The target is a bacterial DSBA-like thioredoxin domain-containing protein, with this sequence: MTTEGKTSKVKPQLRLTLFTDYICPFCYIGDLRLQQLRQEYDVLVNFRFIEIHPETPVQGTTVDTLNYSDEKWQDMMDGLMEKAEEEGVELAPVHQLANSHQALLLAEAVKKEGREIFYRLNQTLYEEYFVAGRNIGDVEVLKNIAEASGASDEVVNRAWTDPEVEYTLKMNMQMAVKAGVTGTPTFFIGQQHLTGAVSLTSLQQAAEITVS

Our starting binder is a nanobody: QVQLQESGGGLVQAGGSLRLSCTTSGFDKYALYDSWFRQAPGEEREFVGEILSGTDVTRYADSVKGRFTISRDNAKNTFYLQMNSLKTEDTAVYYCARLVVVLQGFFIRYQYDPWGQGTQVTVSS

Folding the sequences together gives this model.
């Protein structure tokens, strides 16, 4: 046995920007695939939260308000369920649309708690919404998620009282406009612009090009 | 339905100043920028500058940087174009417009809608 005969391998660092909203089921798929990418790369994600349905009432609404035909919606949901199965996740039926405003503010503020707490919060938000079927527009649900994730009460309170957090969401939308973002999720990896719940292979290819 | 109406155009000597106003009919949560454009006869409509909704963040075309300033008075639902050091080449019809984000499902589109009717600015030498 040798304790010093091998060079340690450090995962290559990969910086990317992600435009995303917690109410988008394809954003959840994208997040799951990023988690797999972290097995190969030290992935540093600049999360740019954008609110894609600010009109949604605080109690939520139904997906009918998205104005897809029944046939188009079913095709999208069939594709989503296939992707979720590939990732080993069983989604609750997608019938509800939450108001994501407070969830986005919470996630933005919790970034200051460090990556470990933020990633737990980010994962728990998606799981509570898409797997457990909870209303992430409900502040009491959000407080429970934040507590479970280890976020401090101070940061949680600041999320919904500090106007700088609101300002950041506005700036994220401005950046989306400037970058030509046409939907969620959208990844910017190096010079590459990837729209939608792209395959893990697509993410791996973009990462390889960017770090080489 | 948000409406935009420009005012304050007119005739001014080169080197002079003029302030345009654009009155909006109210708040629009989909509005991202309030913008000024101009169009000289026989030319395409040209971006002049814009202000990010709810902030003081502005951006200007290179041809007007340092001479033109955009500001806002939310209490009056009005934003302004202050034009200083005017040149004859600034002669145009000036339009205000609002960039809105149009959301459909998980897709995002951007468009200037609505547009004002325009106000003439004429700079004489």
């Amino acid at each position: 046995m040798t304790t010093e005969g091998k060079t340690s391998k450090v995962k290559p660092q990969l910086r990317l920007t992600l435009f995303t909203d917690y109410i988008c089921p394809f954003c959840y798929i994208g997040d799951l695939r990023l988690q797999q990418l972290r097995q190969e790369y030290d992935v540093l994600v600049n999360f740019r939260f954008i609110e894609i349905h600010p009109e949604t009432p605080v109690q939520g609404t139904t997906v009918d308000t998205l104005n897809y035909s029944d046939e188009k919606w079913q095709d999208m949901m069939d594709g989503l369920m296939e992707k979720a199965e590939e990732e080993g996740v069983e989604l609750a039926p997608v019938h509800q649309l939450a108001n994501s405003h407070q969830a986005l503010l919470l996630a933005e503020a919790v970034k200051k708690e460090g990556r470990e707490i933020f990633y737990r919060l980010n994962q728990t938000l998606y799981e509570e919404y898409f797997v457990a079927g909870r209303n992430i527009g409900d502040v009491e649900v959000l407080k429970n998620i934040a507590e479970a994730s280890g976020a401090s009460d101070e940061v949680v309170n600041r999320a919904w009282t500090d106007p700088e957090v609101e300002y950041t969401l506005k700036m994220n939308m401005q950046m989306a406009v400037k970058a030509g973002v046409t939907g969620t999720p959208t990844f910017f990896i190096g010079q590459q612009h990837l729209t939608g719940a792209v395959s893990l292979t697509s993410l791996q290819q973009a990462a390889e090009i960017t770090v080489s | 339905q948000v409406q935009l109406q420009e005012s304050g155009g007119g005739l001014v000597q080169a080197g002079g100043s003029l302030r345009l106003s654009c009155t909006t009919s109210g708040f629009d949560k989909y509005a991202l920028y309030d913008s000024w454009f101009r169009q000289a006869p026989g030319e395409e409509r040209e971006f002049v500058g814009e202000i990010l909704s709810g902030t003081d963040v502005t951006r200007y075309a290179d041809s007007v940087k340092g001479r033109f300033t955009i500001s806002r008075d939310n209490a009056k639902n009005t934003f302004y174009l202050q034009m200083n050091s005017l040149k004859t080449e600034d002669t145009a019809v000036y339009y205000c417009a609002r960039l809105v984000v149009v959301l459909q499902g998980f897709f995002i589109r951007y468009q200037y809608d609505p547009w004002g009717q325009g106000t003439q600015v004429t700079v004489s030498s």

Let's get our bearings at the site. The target offers a helical stretch from Y167 to V177, followed by a loop from V181 to T184. Another loop runs from I50 to E55, and the rest comes from I23 to F26, L66 to Y68, and the helical residues W73 and M76. Numbering is sequential along each chain and follows no antibody scheme.

Every structure here is a prediction, and every effect on binding is computed from the modelled interface, with nothing measured. We compare each variant with the current lead, which at first is the starting nanobody.

## Variant 1: K29P

We begin in CDR1, the first of the nanobody's three binding loops, with K29P, and predicted affinity is about the same. Proline removes a positive charge and restricts the backbone, but the model cannot place the nanobody reliably with either residue. The starting design remains the current lead.

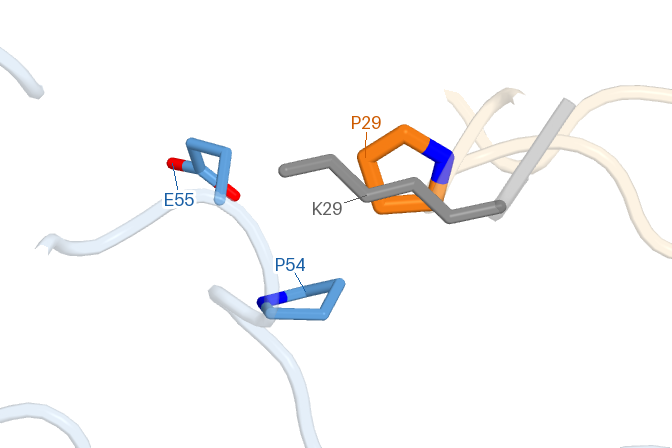
K29P beside target P54 and E55, with the old side chain gray, the new one orange and the target residues blue. In every panel, a dashed line is a polar contact in that particular model; the text goes by what most predictions agree on, which may be fewer bonds.

## Variant 2: K29V

At the same position, K29V has an essentially neutral predicted effect. Valine is short and hydrophobic where lysine is long and charged, yet the binding orientation stays uncertain and we have no contacts to interpret. We keep lysine.

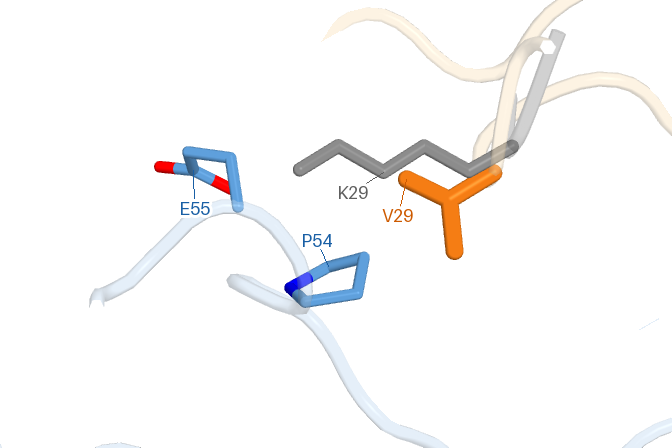
K29V with target P54 and E55.

## Variant 3: L99V

Moving to CDR3, L99V leaves the nanobody about as likely to bind, by the model. Trimming a carbon from this hydrophobic side chain does not settle where the binder sits, so leucine stays.

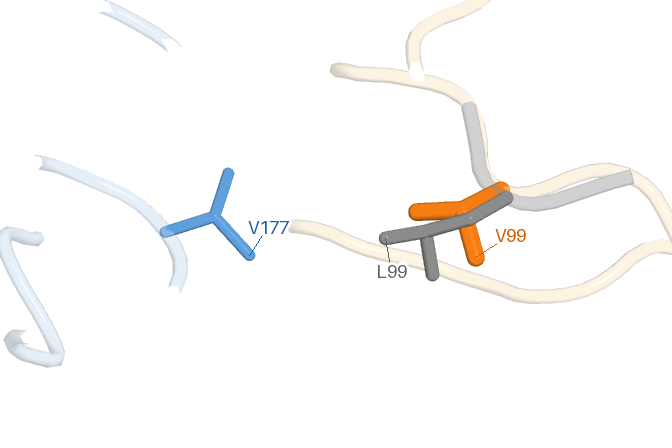
L99V and target V177.

## Variant 4: I108F

Further along CDR3, I108F outperforms the starting design in silico. Now we have a well-defined complex to look at. The phenylalanine lies against target I50 and I52 on one loop and V181, T182 and G183 on another, while its backbone hydrogen-bonds to the backbone of T182.

A broad aromatic ring plausibly spans these loops better than a branched isoleucine can, anchoring CDR3. This variant becomes the current lead.

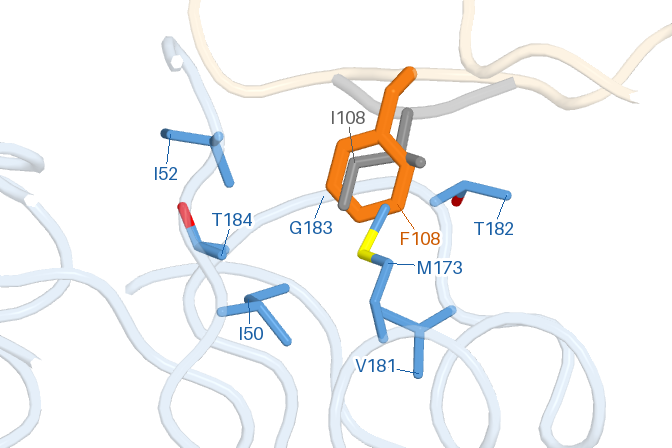
I108F among target I50, I52, M173 and V181 to T184.

## Variant 5: V101W

With V101W, also in CDR3, predicted affinity hardly changes. Valine has no consistent partner on the target, whereas tryptophan reaches P54 and M173. Binder Y33 also gains contact with target Q174, and binder F106 with target I52.

So the interface gains contacts without any predicted benefit, and the contacts alone don't tell us why. We leave this substitution behind.

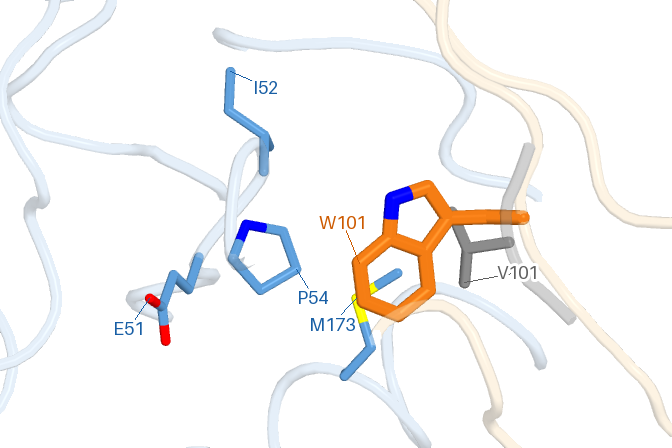
V101W with target E51, I52, P54 and M173.

## Variant 6: L32G+L52F+Y110F

L32G+L52F+Y110F changes one residue in each CDR, and predicted affinity is far lower. The complex no longer has a dependable arrangement. In the current lead, binder L32 rests on target M173 and V177, and binder L52 on target Q174. Binder Y110 touches target V177 and hydrogen-bonds to the backbone of V181.

Glycine deletes a hydrophobic side chain, L52F adds bulk, and Y110F removes a hydroxyl capable of hydrogen bonding. Any of these could matter, and we cannot separate them. None is kept.

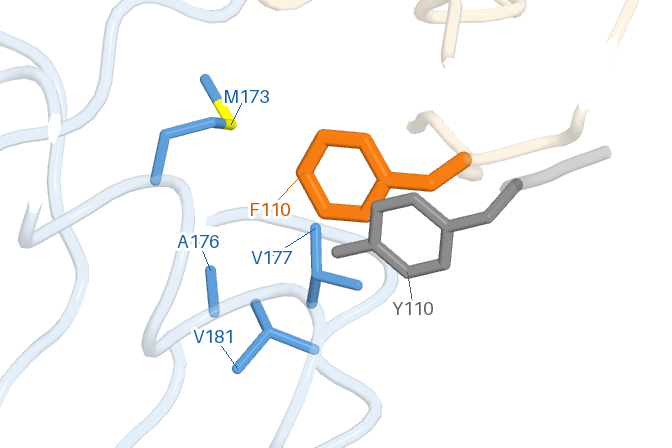
Y110F with target M173, A176, V177 and V181.

## Variant 7: V101M

Back at position 101, the predicted effect of V101M is positive. Where valine finds no steady contact, methionine meets target I52. Alongside it, binder F106 also reaches target I52, and binder Y110 picks up target M173.

Compare that with tryptophan, which brings the same F106 contact but does not itself reach I52. A slender, flexible side chain may suit this hydrophobic spot better than a rigid ring. V101M joins I108F in the current lead.

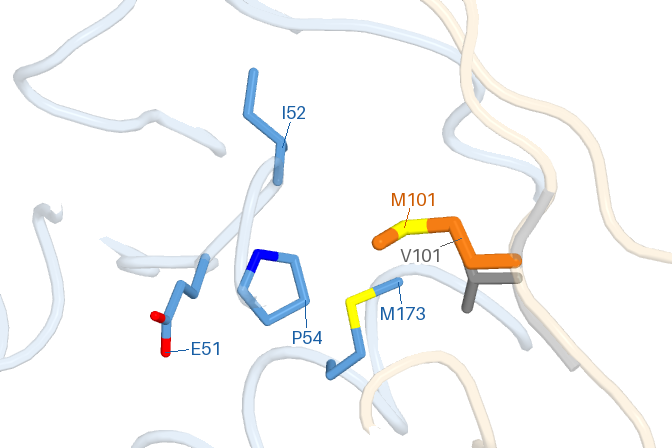
V101M with target E51, I52, P54 and M173.

## Variant 8: K29P

K29P returns on this new background, and it performs on a par with the current lead in silico. This time we can see the contacts: lysine touches target P54, while proline touches both P54 and E55. The position seems tolerant of either residue, and the current lead is unchanged.

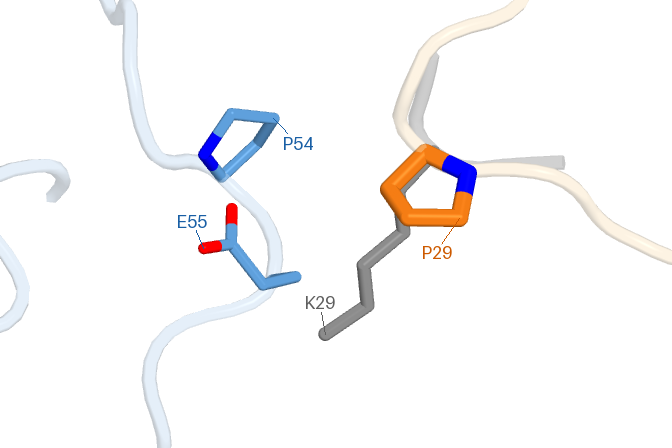
K29P next to target P54 and E55.

## Variant 9: F108V

With F108V, predicted affinity decreases sharply. Valine preserves the backbone hydrogen bond to target T182 but gives up all the ring's packing against the two target loops. Binder M101 shifts from target I52 to P54, binder Q104 stops resting on target Y68, and binder Y110 loses target M173.

The backbone bond is apparently not enough, and the ring may also help position the rest of CDR3. Phenylalanine stays.

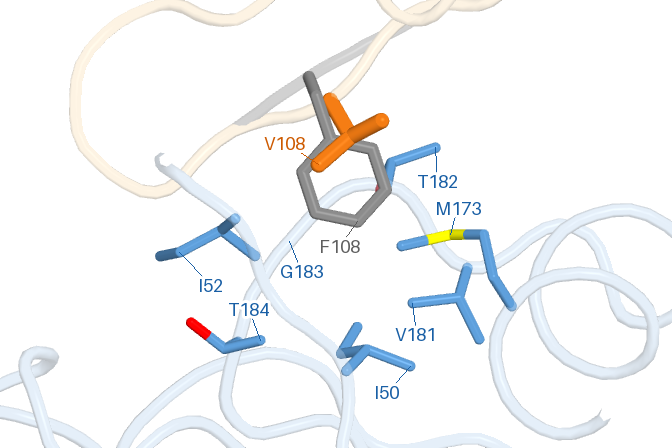
F108V among target I50, I52, M173 and V181 to T184.

## Variant 10: L32I

In CDR1, L32I makes the nanobody more likely to bind, by the model. Leucine in the current lead contacts only target M173, while isoleucine covers both M173 and V177, one helical turn apart. Binder L99 also reaches target V177, and binder Y110 gains a hydrogen bond to the backbone of target A176, although binder Q104 loses its packing with target Y68.

Leucine and isoleucine have the same atoms, so the gain probably comes from how their shapes fit this hydrophobic face of the helix. We carry L32I forward.

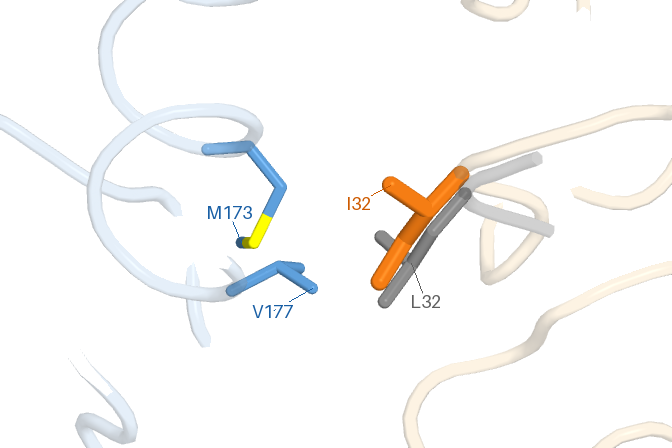
L32I beside target M173 and V177.

## Variant 11: F108L

F108L underperforms the current lead in silico. Leucine holds the backbone bond to target T182 and still lies against T182 and G183, but it loses I50, I52 and V181. Binder M101 also parts from target I52.

Leucine retains more packing than valine does, which may explain its milder penalty. Still, being hydrophobic seems insufficient without the ring's reach, and we keep F108.

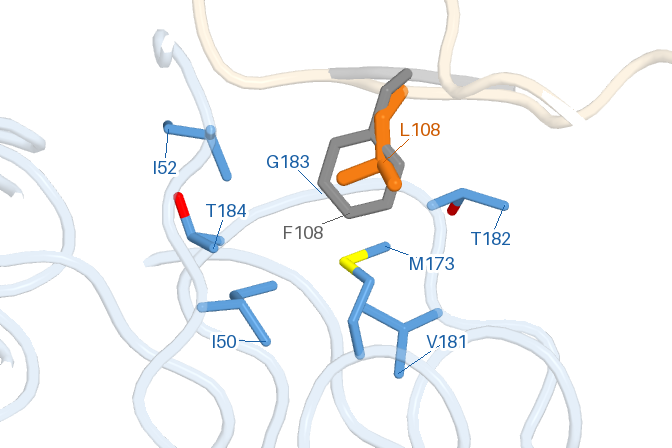
F108L among target I50, I52, M173 and V181 to T184.

## Variant 12: G105R

In the middle of CDR3, G105R has a negative predicted effect. Glycine uses its backbone to hydrogen-bond with target H53. Arginine instead lies along target Y68, W73 and M76, and the H53 bond disappears, as does the bond from binder Q104's backbone to target Y68.

Glycine can adopt backbone angles that other residues find costly, so it may permit a loop shape worth more than the added contacts. We retain it.

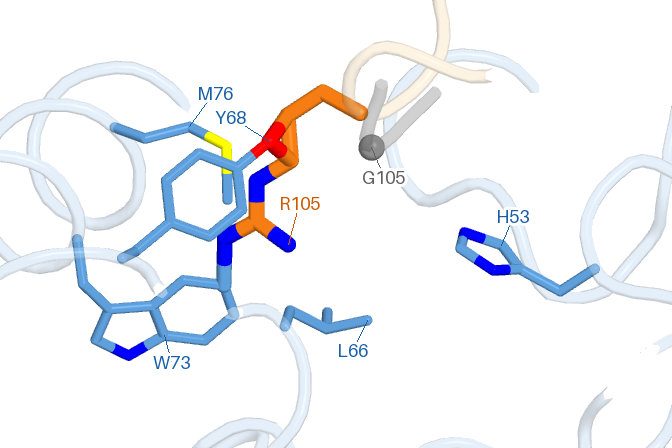
G105R with target H53, L66, Y68, W73 and M76.

## Variant 13: T55E

Over in CDR2, predicted affinity decreases with T55E. Both threonine and glutamate touch target Y167 and K170, and glutamate adds a salt bridge to K170. Meanwhile, binder L52 loses target Q174.

Why doesn't the salt bridge pay off? Charged groups give up favorable interactions with water when they pair, and that cost or the lost contact may outweigh the attraction. Threonine stays.

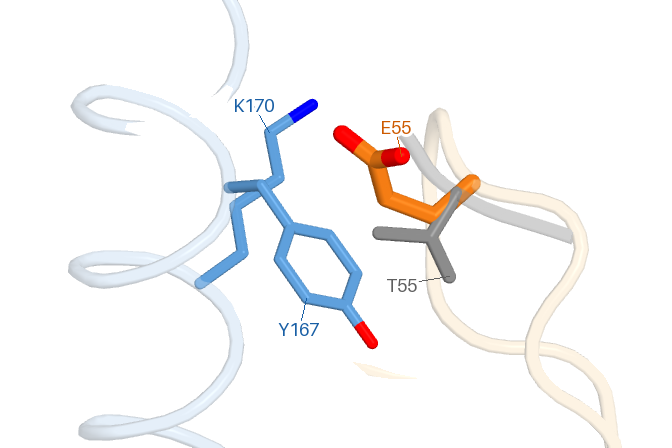
T55E beside target Y167 and K170.

## Variant 14: L52R+T55E+Y110I

L52R+T55E+Y110I is far less likely to bind, by the model, and no reliable binding orientation emerges. In the current lead, binder L52 contacts target K170 and Q174, and binder T55 contacts target Y167 and K170. Binder Y110 rests on target V177 and V181 and hydrogen-bonds to the backbones of A176 and V181.

Arginine could bring a positive charge close to target K170, and isoleucine lacks tyrosine's ring and hydroxyl. T55E is already unfavorable alone, but we cannot divide the further loss between the other two. The whole set is dropped.

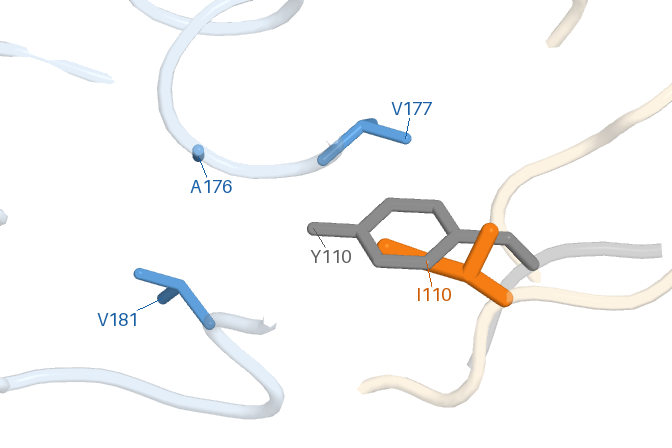
Y110I with target A176, V177 and V181.

## Variant 15: T55W

For T55W, predicted affinity is lower. Tryptophan keeps threonine's contacts with target Y167 and K170 and extends to E166. The backbone of binder A31 gains a hydrogen bond to target K170, and binder Y33 leans on target Q174, but binder L52 again loses Q174.

Both single substitutions at position 55 share that loss, which suggests that a larger residue here disturbs how CDR2 sits on the helix. We stay with threonine.

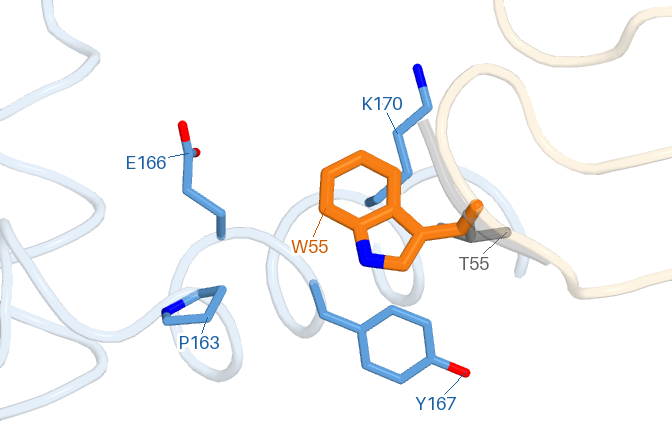
T55W with target P163, E166, Y167 and K170.

## Variant 16: K29P+L103V+F107T

With K29P+L103V+F107T, predicted affinity increases. In CDR1, proline again adds target E55 to the P54 contact. In CDR3, V103 keeps target H53 but gives up leucine's contact with I52. Binder F107 only grazes target T182, G183 and T195, and threonine brushes just the first two.

Elsewhere, binder L52 gains target M171, binder Q104 settles back onto target Y68, and binder F106 reaches target I23. The smaller CDR3 side chains may let their neighbors fit more closely, but neither is tested alone, and K29P is neutral only on the earlier backgrounds we can check. All three enter the current lead together.

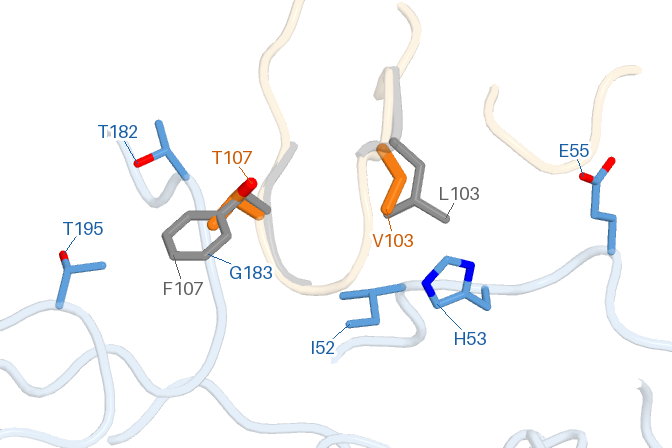
L103V+F107T with target I52, H53, E55, T182, G183 and T195.

## Variant 17: L52W

In CDR2, L52W underperforms in silico. Leucine touches target K170, M171 and Q174, whereas tryptophan keeps only the latter two, and binder Y110 loses target M173. The bulky ring probably fits less neatly against the helix, so leucine stays.

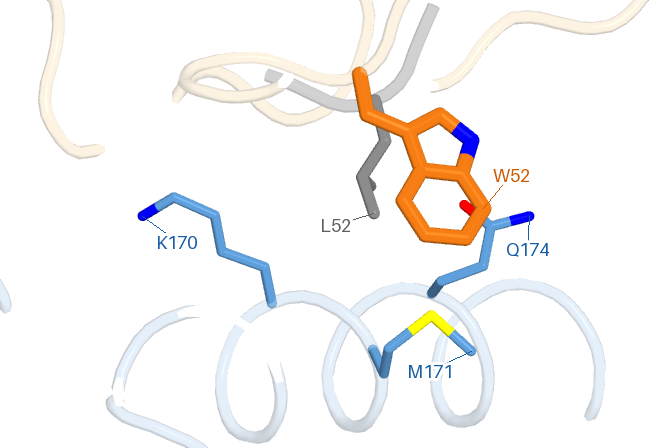
L52W beside target K170, M171 and Q174.

## The resulting design

The best design overall is variant 16, which carries K29P+L32I+V101M+L103V+F107T+I108F relative to the start. Its predicted affinity is far higher, and its interface is modelled with confidence.

Here is its sequence: QVQLQESGGGLVQAGGSLRLSCTTSGFDPYAIYDSWFRQAPGEEREFVGEILSGTDVTRYADSVKGRFTISRDNAKNTFYLQMNSLKTEDTAVYYCARLVMVVQGFTFRYQYDPWGQGTQVTVSS

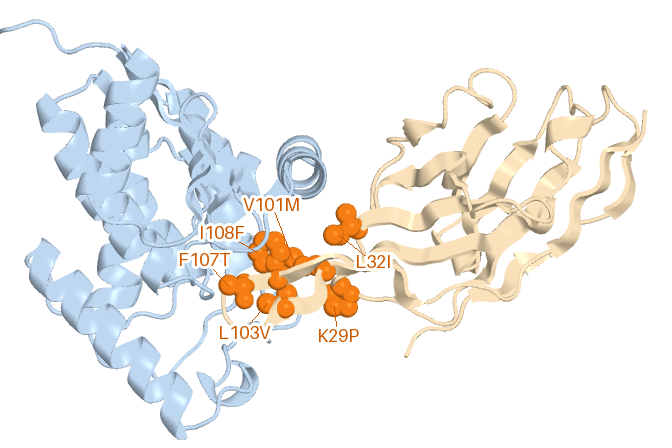
The whole final complex, with the target pale blue, the binder pale orange and the side chains that differ from the start as orange spheres.

So what does this target want from a binder? Most clearly, the predictions favor phenylalanine at binder position 108, bridging target I50 and I52 and the loop around T182. They also favor a flexible methionine at 101, against target I52 and M173, and isoleucine at 32, across target M173 and V177. Binder F106 spreads over target I23 to F26, I52, L66 and M76 and pairs its backbone with that of T184, though no variant tests it.

Along the target helix, the predictions favor the binder's moderately sized L52 and small T55. Binder Y110 supplies both packing and a hydrogen bond to the target backbone, and it looks worth keeping, although it is only ever replaced in combinations. Likewise, binder P29, V103 and T107 are favored only as a group.

The predictions argue against aliphatic replacements for F108, arginine in place of G105, tryptophan at binder position 52 or 55, and glutamate at 55. On this surface, they favor close-fitting side chains and preserved backbone hydrogen bonds over added bulk or charge.